Engineer: The target is a YopX protein domain-containing protein from Bacillaceae.

Target sequence: MTNYWAMKTFKDWAEEFITRKEIGLDEEGVDADYLGYDKSSLPLDNTRILRRFDQFCKWASVGDYVLVGTGQTTKFNAKLVGVITGDYHFDASRQSYRHIRKIEVLKVYDEPVEIEKWGQIQRIELVGHQDFIETLIEC

Starting minibinder: SEEVVEAFARELREALDFAKRSPPKEAKANARRHEERFLRRFPGLTEDQRQVVERVFDDLKDFPGEFTEEGLEDGVRLVREAVLGQ

Backbone model:
Amino acid sequence: MTNYWAMKTFKDWAEEFITRKEIGLDEEGVDADYLGYDKSSLPLDNTRILRRFDQFCKWASVGDYVLVGTGQTTKFNAKLVGVITGDYHFDASRQSYRHIRKIEVLKVYDEPVEIEKWGQIQRIELVGHQDFIETLIEC
Amino acid sequence: SEEVVEAFARELREALDFAKRSPPKEAKANARRHEERFLRRFPGLTEDQRQVVERVFDDLKDFPGEFTEEGLEDGVRLVREAVLGQ
């Protein structure tokens, strides 16, 4: 079953995603491959952060779609649409984000397209197929 | 109640002001403290109301350098709508 993801990120990370053909996350305290951690040893006491990494590292699969945007509170400014092509990996040498999935970039929005209904989207969030398609049409 | 909205606006304002003059790591920690203080003061929020509050603060925690005055105004409007139905 193909899943559809919305992802919110920094403006400079979004540009790096486009350039490198990837998506990524980072978090202080998650300084190695997430899949190798004993969850009890992580210095994270916020279940929302643990769910974010589970979604990015485990639940998002090769072949899933992602719409990446920027913004806060009421704004989701679409930056790219991609398909996940690679398994999760950790790259300690990166200065920006170190938790990485390769993507095929399907579309880049040269000018931001604001999507108010997704303003409350978190760093990564599963969305419905119909919601994803309707959102692409509005872009 | 109006008290909830006013308290939220104060907590978010203080967190944003701190973030504007602080490194991202410190801004995130401070925003988390403001969020926790607010939620402790108002434990009777519905799950939907709590989620709106948490998502606004999560944006500040995650993107303290990109969070704007407009973002604050919009966040307060979202919480007002969730709490007062406006």
């Amino acid at each position: 079953m193909t899943n559809y993801w919305a992802m919110k990120t920094f403006k400079d990370w979004a540009e790096e995603f486009i350039t490198r053909k990837e998506i990524g996350l980072d978090e202080e305290g998650v300084d190695a491959d997430y899949l190798g951690y004993d969850k009890s040893s992580l210095p994270l006491d916020n279940t929302r952060i643990l769910r974010r990494f589970d979604q990015f590292c485990k639940w998002a699969s090769v072949g899933d779609y992602v719409l990446v945007g920027t913004g806060q509170t009421t704004k989701f400014n679409a930056k790219l649409v991609g398909v996940i092509t690679g398994d999760y990996h950790f790259d300690a040498s990166r200065q920006s984000y170190r938790h990485i999935r390769k993507i095929e970039v399907l579309k880049v929005y040269d000018e931001p397209v604001e999507i108010e209904k997704w303003g409350q989207i978190q760093r990564i969030e599963l969305v419905g197929h119909q919601d994803f398609i309707e959102t692409l049409i509005e872009c | 109640s109006e008290e909830v909205v006013e308290a939220f606006a104060r907590e978010l304002r203080e967190a944003l002001d701190f973030a504007k003059r602080s490194p991202p790591k410190e801004a995130k920690a401070n925003a988390r403290r403001h969020e926790e203080r607010f939620l402790r003061r108002f434990p009777g929020l519905t799950e939907d109301q709590r989620q709106v509050v948490e998502r606004v603060f999560d944006d500040l925690k995650d993107f303290p350098g990109e969070f704007t005055e407009e973002g604050l105004e919009d966040g307060v409007r979202l919480v007002r709508e969730a709490v007062l139905g406006q």

Analyst: Every structure and every effect on binding discussed here is predicted by computation, not measured.

Engineer: What does F63W do to the starting binder?

Analyst: Predicted affinity falls sharply. The binder's F63 sits in a loop and nestles against the target's K8, T9, F10 and R123. With tryptophan there, no reliable bound arrangement emerges. The site probably fits a single aromatic ring and has little room for a double one.

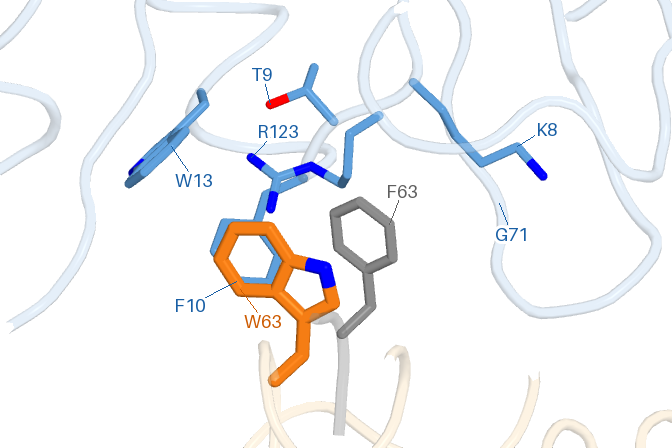
F63W, with the old side chain in gray, the new one in orange, and target residues K8, T9, F10, W13, G71 and R123 in blue. Dashes in these pictures mark polar contacts in a single prediction; the discussion ignores those that don't recur across predictions.

Engineer: What about D58V, in helix 3?

Analyst: That is a large predicted loss. The aspartate forms a salt bridge with the target's R48, and the mutant cannot be placed on the target with confidence. Valine removes the charge and may be too short to offer useful packing in exchange.

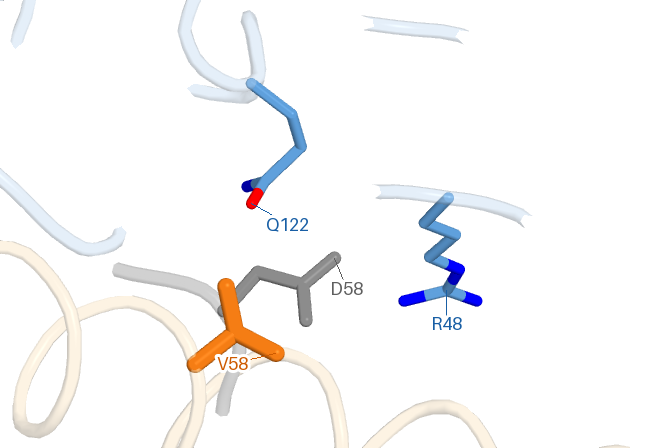
D58V beside target residues R48 and Q122.

Engineer: And E2R, in helix 1?

Analyst: Predicted affinity is essentially unchanged. Neither side chain has a lasting contact with the target. A hydrogen bond from the binder's T68 to the target's Q72 disappears at no evident cost. The starting design remains the baseline.

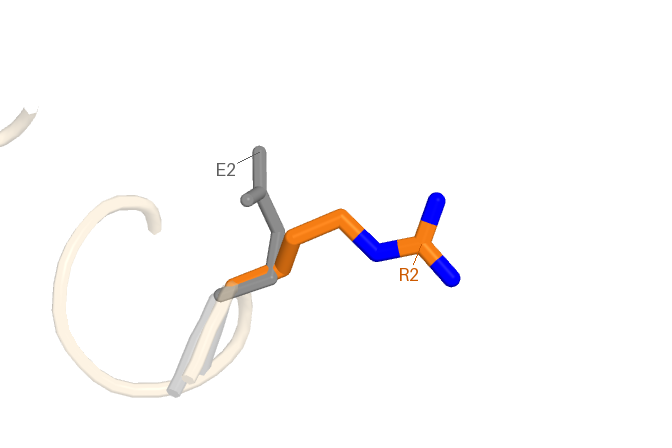
E2R, with no target residue near enough to show.

Engineer: How does E54D+E66R fare?

Analyst: It comes out far behind in the prediction, with no dependable complex. In helix 3, E54 lies against the target's R48 and pairs with its charge. The loop residue E66 touches the target's F10 and K11 and hydrogen-bonds to the K11 backbone. Arginine might seem suited to the target's nearby D12, but it could forfeit that bond, while aspartate shortens the reach at 54. Either change could be responsible.

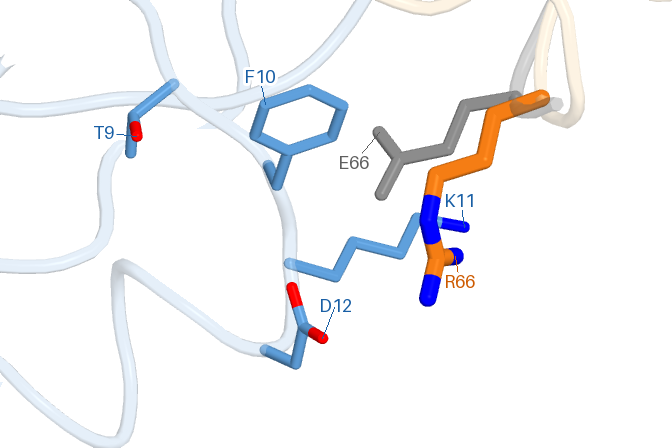
E66R laid onto the earlier design's pose, with target residues T9, F10, K11 and D12.

Engineer: What happens with D74L, in helix 4?

Analyst: The modelled interaction gets much weaker. The binder's D74 rests against the target's T74 and hydrogen-bonds to it, whereas the mutant has no convincing placement. Leucine cannot make that bond, which suggests this spot needs a polar partner.

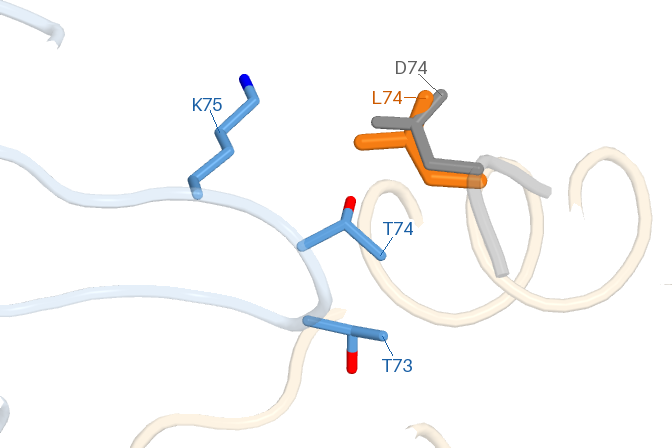
D74L with target residues T73, T74 and K75.

Engineer: What does K28R+K61E do?

Analyst: Predicted affinity rises, and this mutant becomes the baseline. In helix 2, R28 keeps the salt bridge that lysine makes with the target's E27. In helix 3, K61 holds a positive charge near the target's R48, and E61 turns that into a salt bridge. R48 also trades partners, leaving the binder's E35 and E54 to pair with D62 and lean on D58, while the binder's V52 gains a backbone hydrogen bond to the target's Q120. The charge reversal is the likelier cause, but neither change is seen alone.

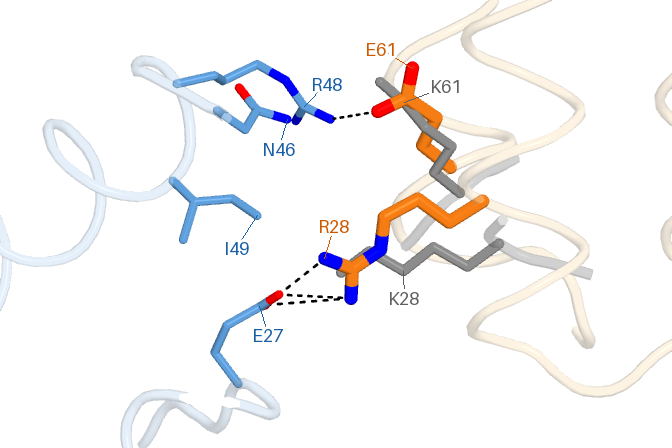
K28R+K61E with target residues E27, N46, R48 and I49.

Engineer: On that baseline, what about K25H+F67N?

Analyst: Predicted affinity decreases steeply, and the binder's position becomes uncertain. K25, in helix 2, touches the target's E28 and forms a salt bridge with it, while the loop's F67 lies against the target's Q72 and T73. Histidine is mostly neutral and asparagine lacks the broad ring, so both contacts plausibly suffer, though their shares cannot be separated.

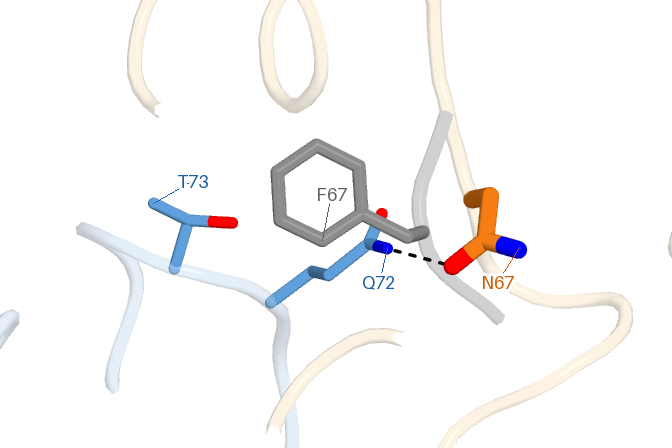
F67N beside target residues Q72 and T73.

Engineer: How does D58Y compare?

Analyst: It comes out ahead in the prediction and is carried forward. Aspartate touches the target's R48 and pairs with its charge. Tyrosine gives up the salt bridge but lies against both R48 and the target's Q122. A negative charge is therefore not essential here. A long, flat ring can apparently supply packing that valine cannot, and it may help that the binder's E61 now pairs with R48.

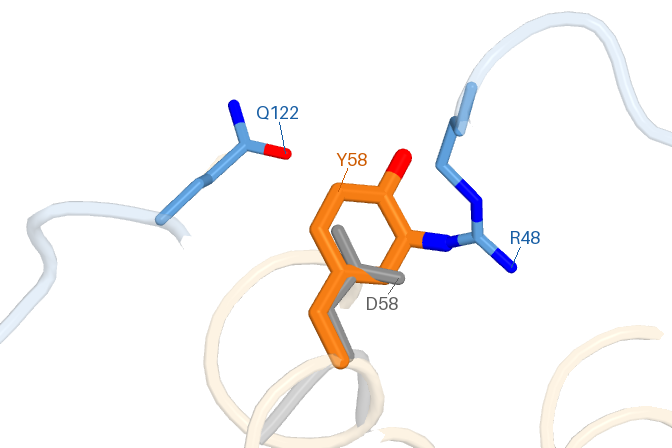
D58Y with target residues R48 and Q122.

Engineer: And E61G?

Analyst: The result is a heavy predicted loss, with no trustworthy bound structure. Glycine removes the side chain that bridges to the target's R48, and its flexibility may also loosen helix 3. E61 stays.

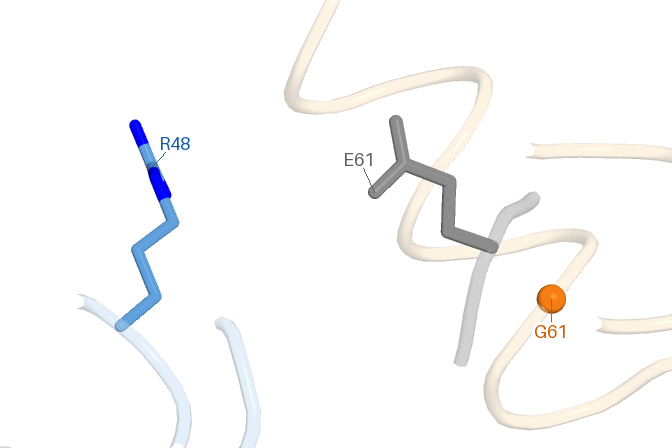
E61G beside target residue R48.

Engineer: What comes of G71D, in helix 4?

Analyst: The modelled interaction gets stronger, so D71 joins the baseline. Glycine offers only a backbone hydrogen bond to the target's T73. Aspartate keeps it, adds contact with the target's Q72 and forms a salt bridge with its K75. The binder's F63 now reaches Q72 as well. The gain probably comes from engaging a nearby positive charge without disturbing the backbone bond.

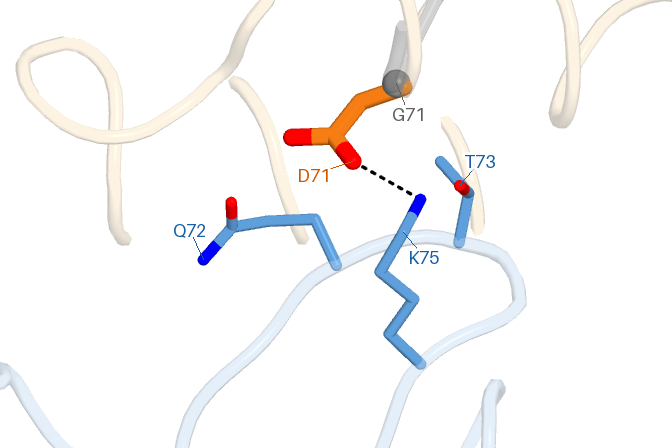
G71D with target residues Q72, T73 and K75.

Engineer: What about F38L+Y58D?

Analyst: The prediction is about level, so the baseline keeps F38 and Y58. Position 38, in helix 2, has no persistent target contact with either residue. D58 still touches the target's R48, restores the salt bridge, and hydrogen-bonds to the target's Q122 in place of tyrosine's packing. The binder's R28 also no longer sits near the target's like-charged R52. The contacts don't explain why tyrosine's earlier advantage fails to show, and F38L clouds the comparison.

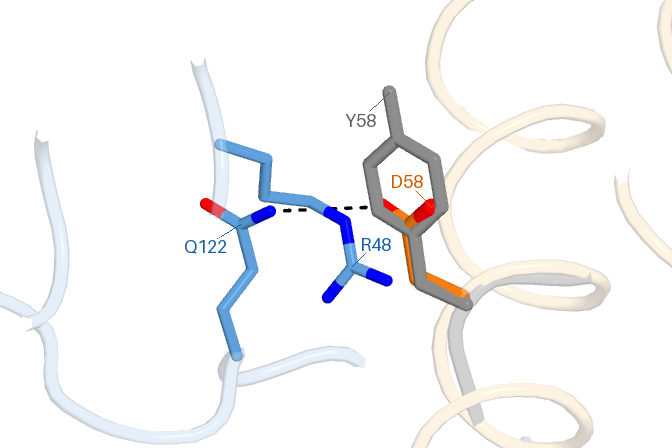
Y58D with target residues R48 and Q122.

Engineer: How does D71T do?

Analyst: Predicted affinity falls. Threonine touches the target's Q72 and T73, but the salt bridge to its K75 and the backbone hydrogen bond to T73 are gone. Farther away, the binder's K25 loses its hold on the target's E28. Together with the glycine comparison, this suggests that aspartate's charge matters more than simply filling the space.

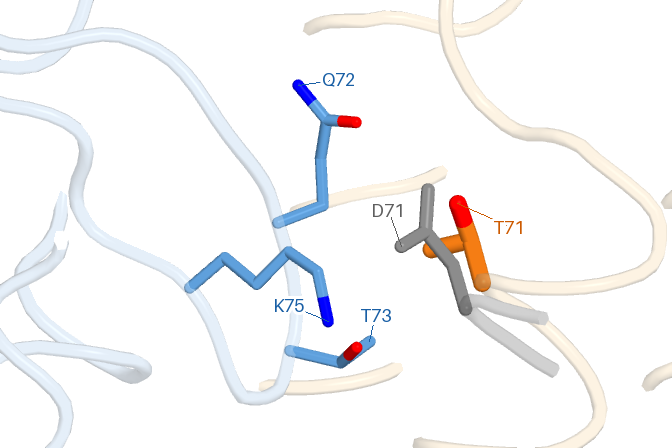
D71T with target residues Q72, T73 and K75.

Engineer: And L78R, also in helix 4?

Analyst: This mutant lands far behind in the prediction. Leucine sits against the target's T73, T74 and Q120, while arginine keeps only the latter two. The binder's V56 also loses T73, and its V52 loses the backbone bond to Q120. A long, charged side chain seems to upset a snug patch shared by helices 3 and 4.

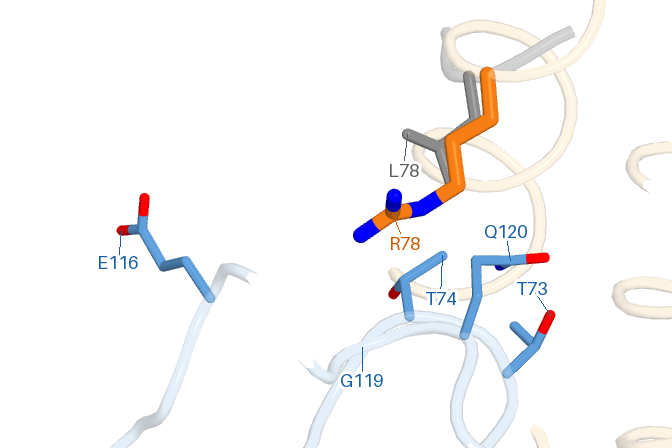
L78R with target residues T73, T74, E116, G119 and Q120.

Engineer: What does R41Q+Q51E do?

Analyst: Predicted affinity holds about steady, and neither change is kept. Position 41 in helix 2 and position 51 in helix 3 make no consistent contact with the target before or after, which probably explains why their charges matter so little.

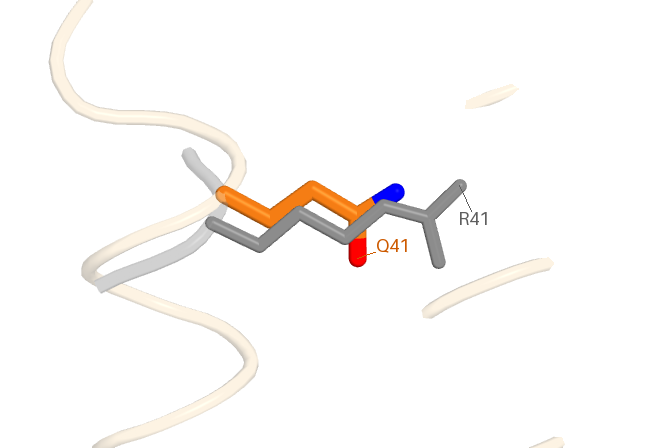
R41Q, with no target residue near enough to show.

Engineer: What about V56I+L60F, both in helix 3?

Analyst: The modelled interaction gets weaker. Isoleucine touches the target's T73 as valine does, and position 60 has no stable target contact either way. However, the binder's D62 stops resting against the target's R123. The added bulk may shift the helix, but the loss cannot be assigned to one change.

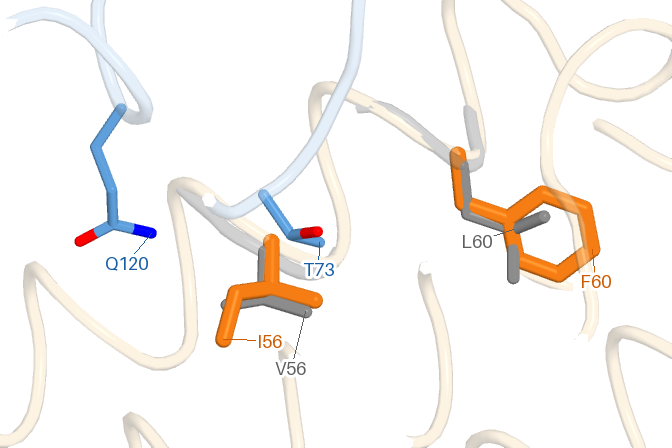
V56I+L60F with target residues T73 and Q120.

Engineer: And R10E+R77E?

Analyst: There is no appreciable predicted gain or loss, and the baseline stands. The binder's position 10, in helix 1, does not engage the target in either form. R77, in helix 4, only grazes the target's T74, and glutamate gives up that marginal contact with little apparent effect.

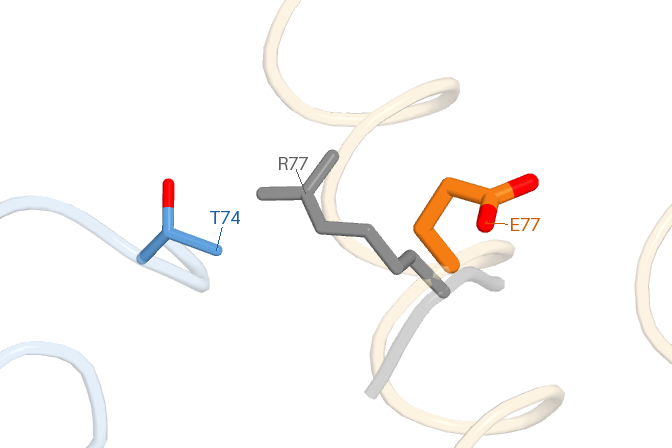
R77E near target residue T74.

Engineer: Which design is best overall?

Analyst: The one carrying K28R+D58Y+K61E+G71D. Its predicted affinity is far above that of the start, and its interface is modelled with confidence.

Final sequence: SEEVVEAFARELREALDFAKRSPPKEARANARRHEERFLRRFPGLTEDQRQVVERVFYDLEDFPGEFTEEDLEDGVRLVREAVLGQ

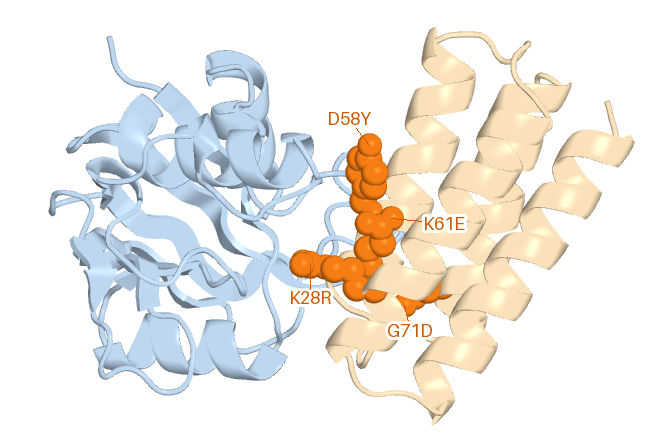
The whole final complex, with the target in pale blue, the binder in pale orange, and the side chains that differ from the start as orange spheres.

Engineer: So what does this target want from a binder?

Analyst: The predictions favor acidic side chains facing the target's positive charges, particularly glutamate at binder position 61 for R48 and aspartate at 71 for K75. Position 58 can meet the target's R48 and Q122 with either tyrosine's ring or aspartate's polar contacts, with tyrosine ahead in the direct comparison. They also favor phenylalanine at 63 against the target's K8, T9, F10 and R123, a hydrogen-bonding aspartate at 74 for its T74, and nonpolar leucine at 78 against its T73, T74 and Q120.

The binder's K25, V56, E66 and F67 look worth keeping, although that evidence comes from paired changes. Its R32, R55, D59, D62 and E70 form modelled salt bridges with the target's D45, E125, K8, R52 and K75, respectively, but no mutant tests them directly.

The predictions argue against a larger ring at 63, valine at 58, glycine or probably a positive charge at 61, threonine at 71, leucine at 74 and arginine at 78. Altering charges away from the interface brings no evident predicted gain.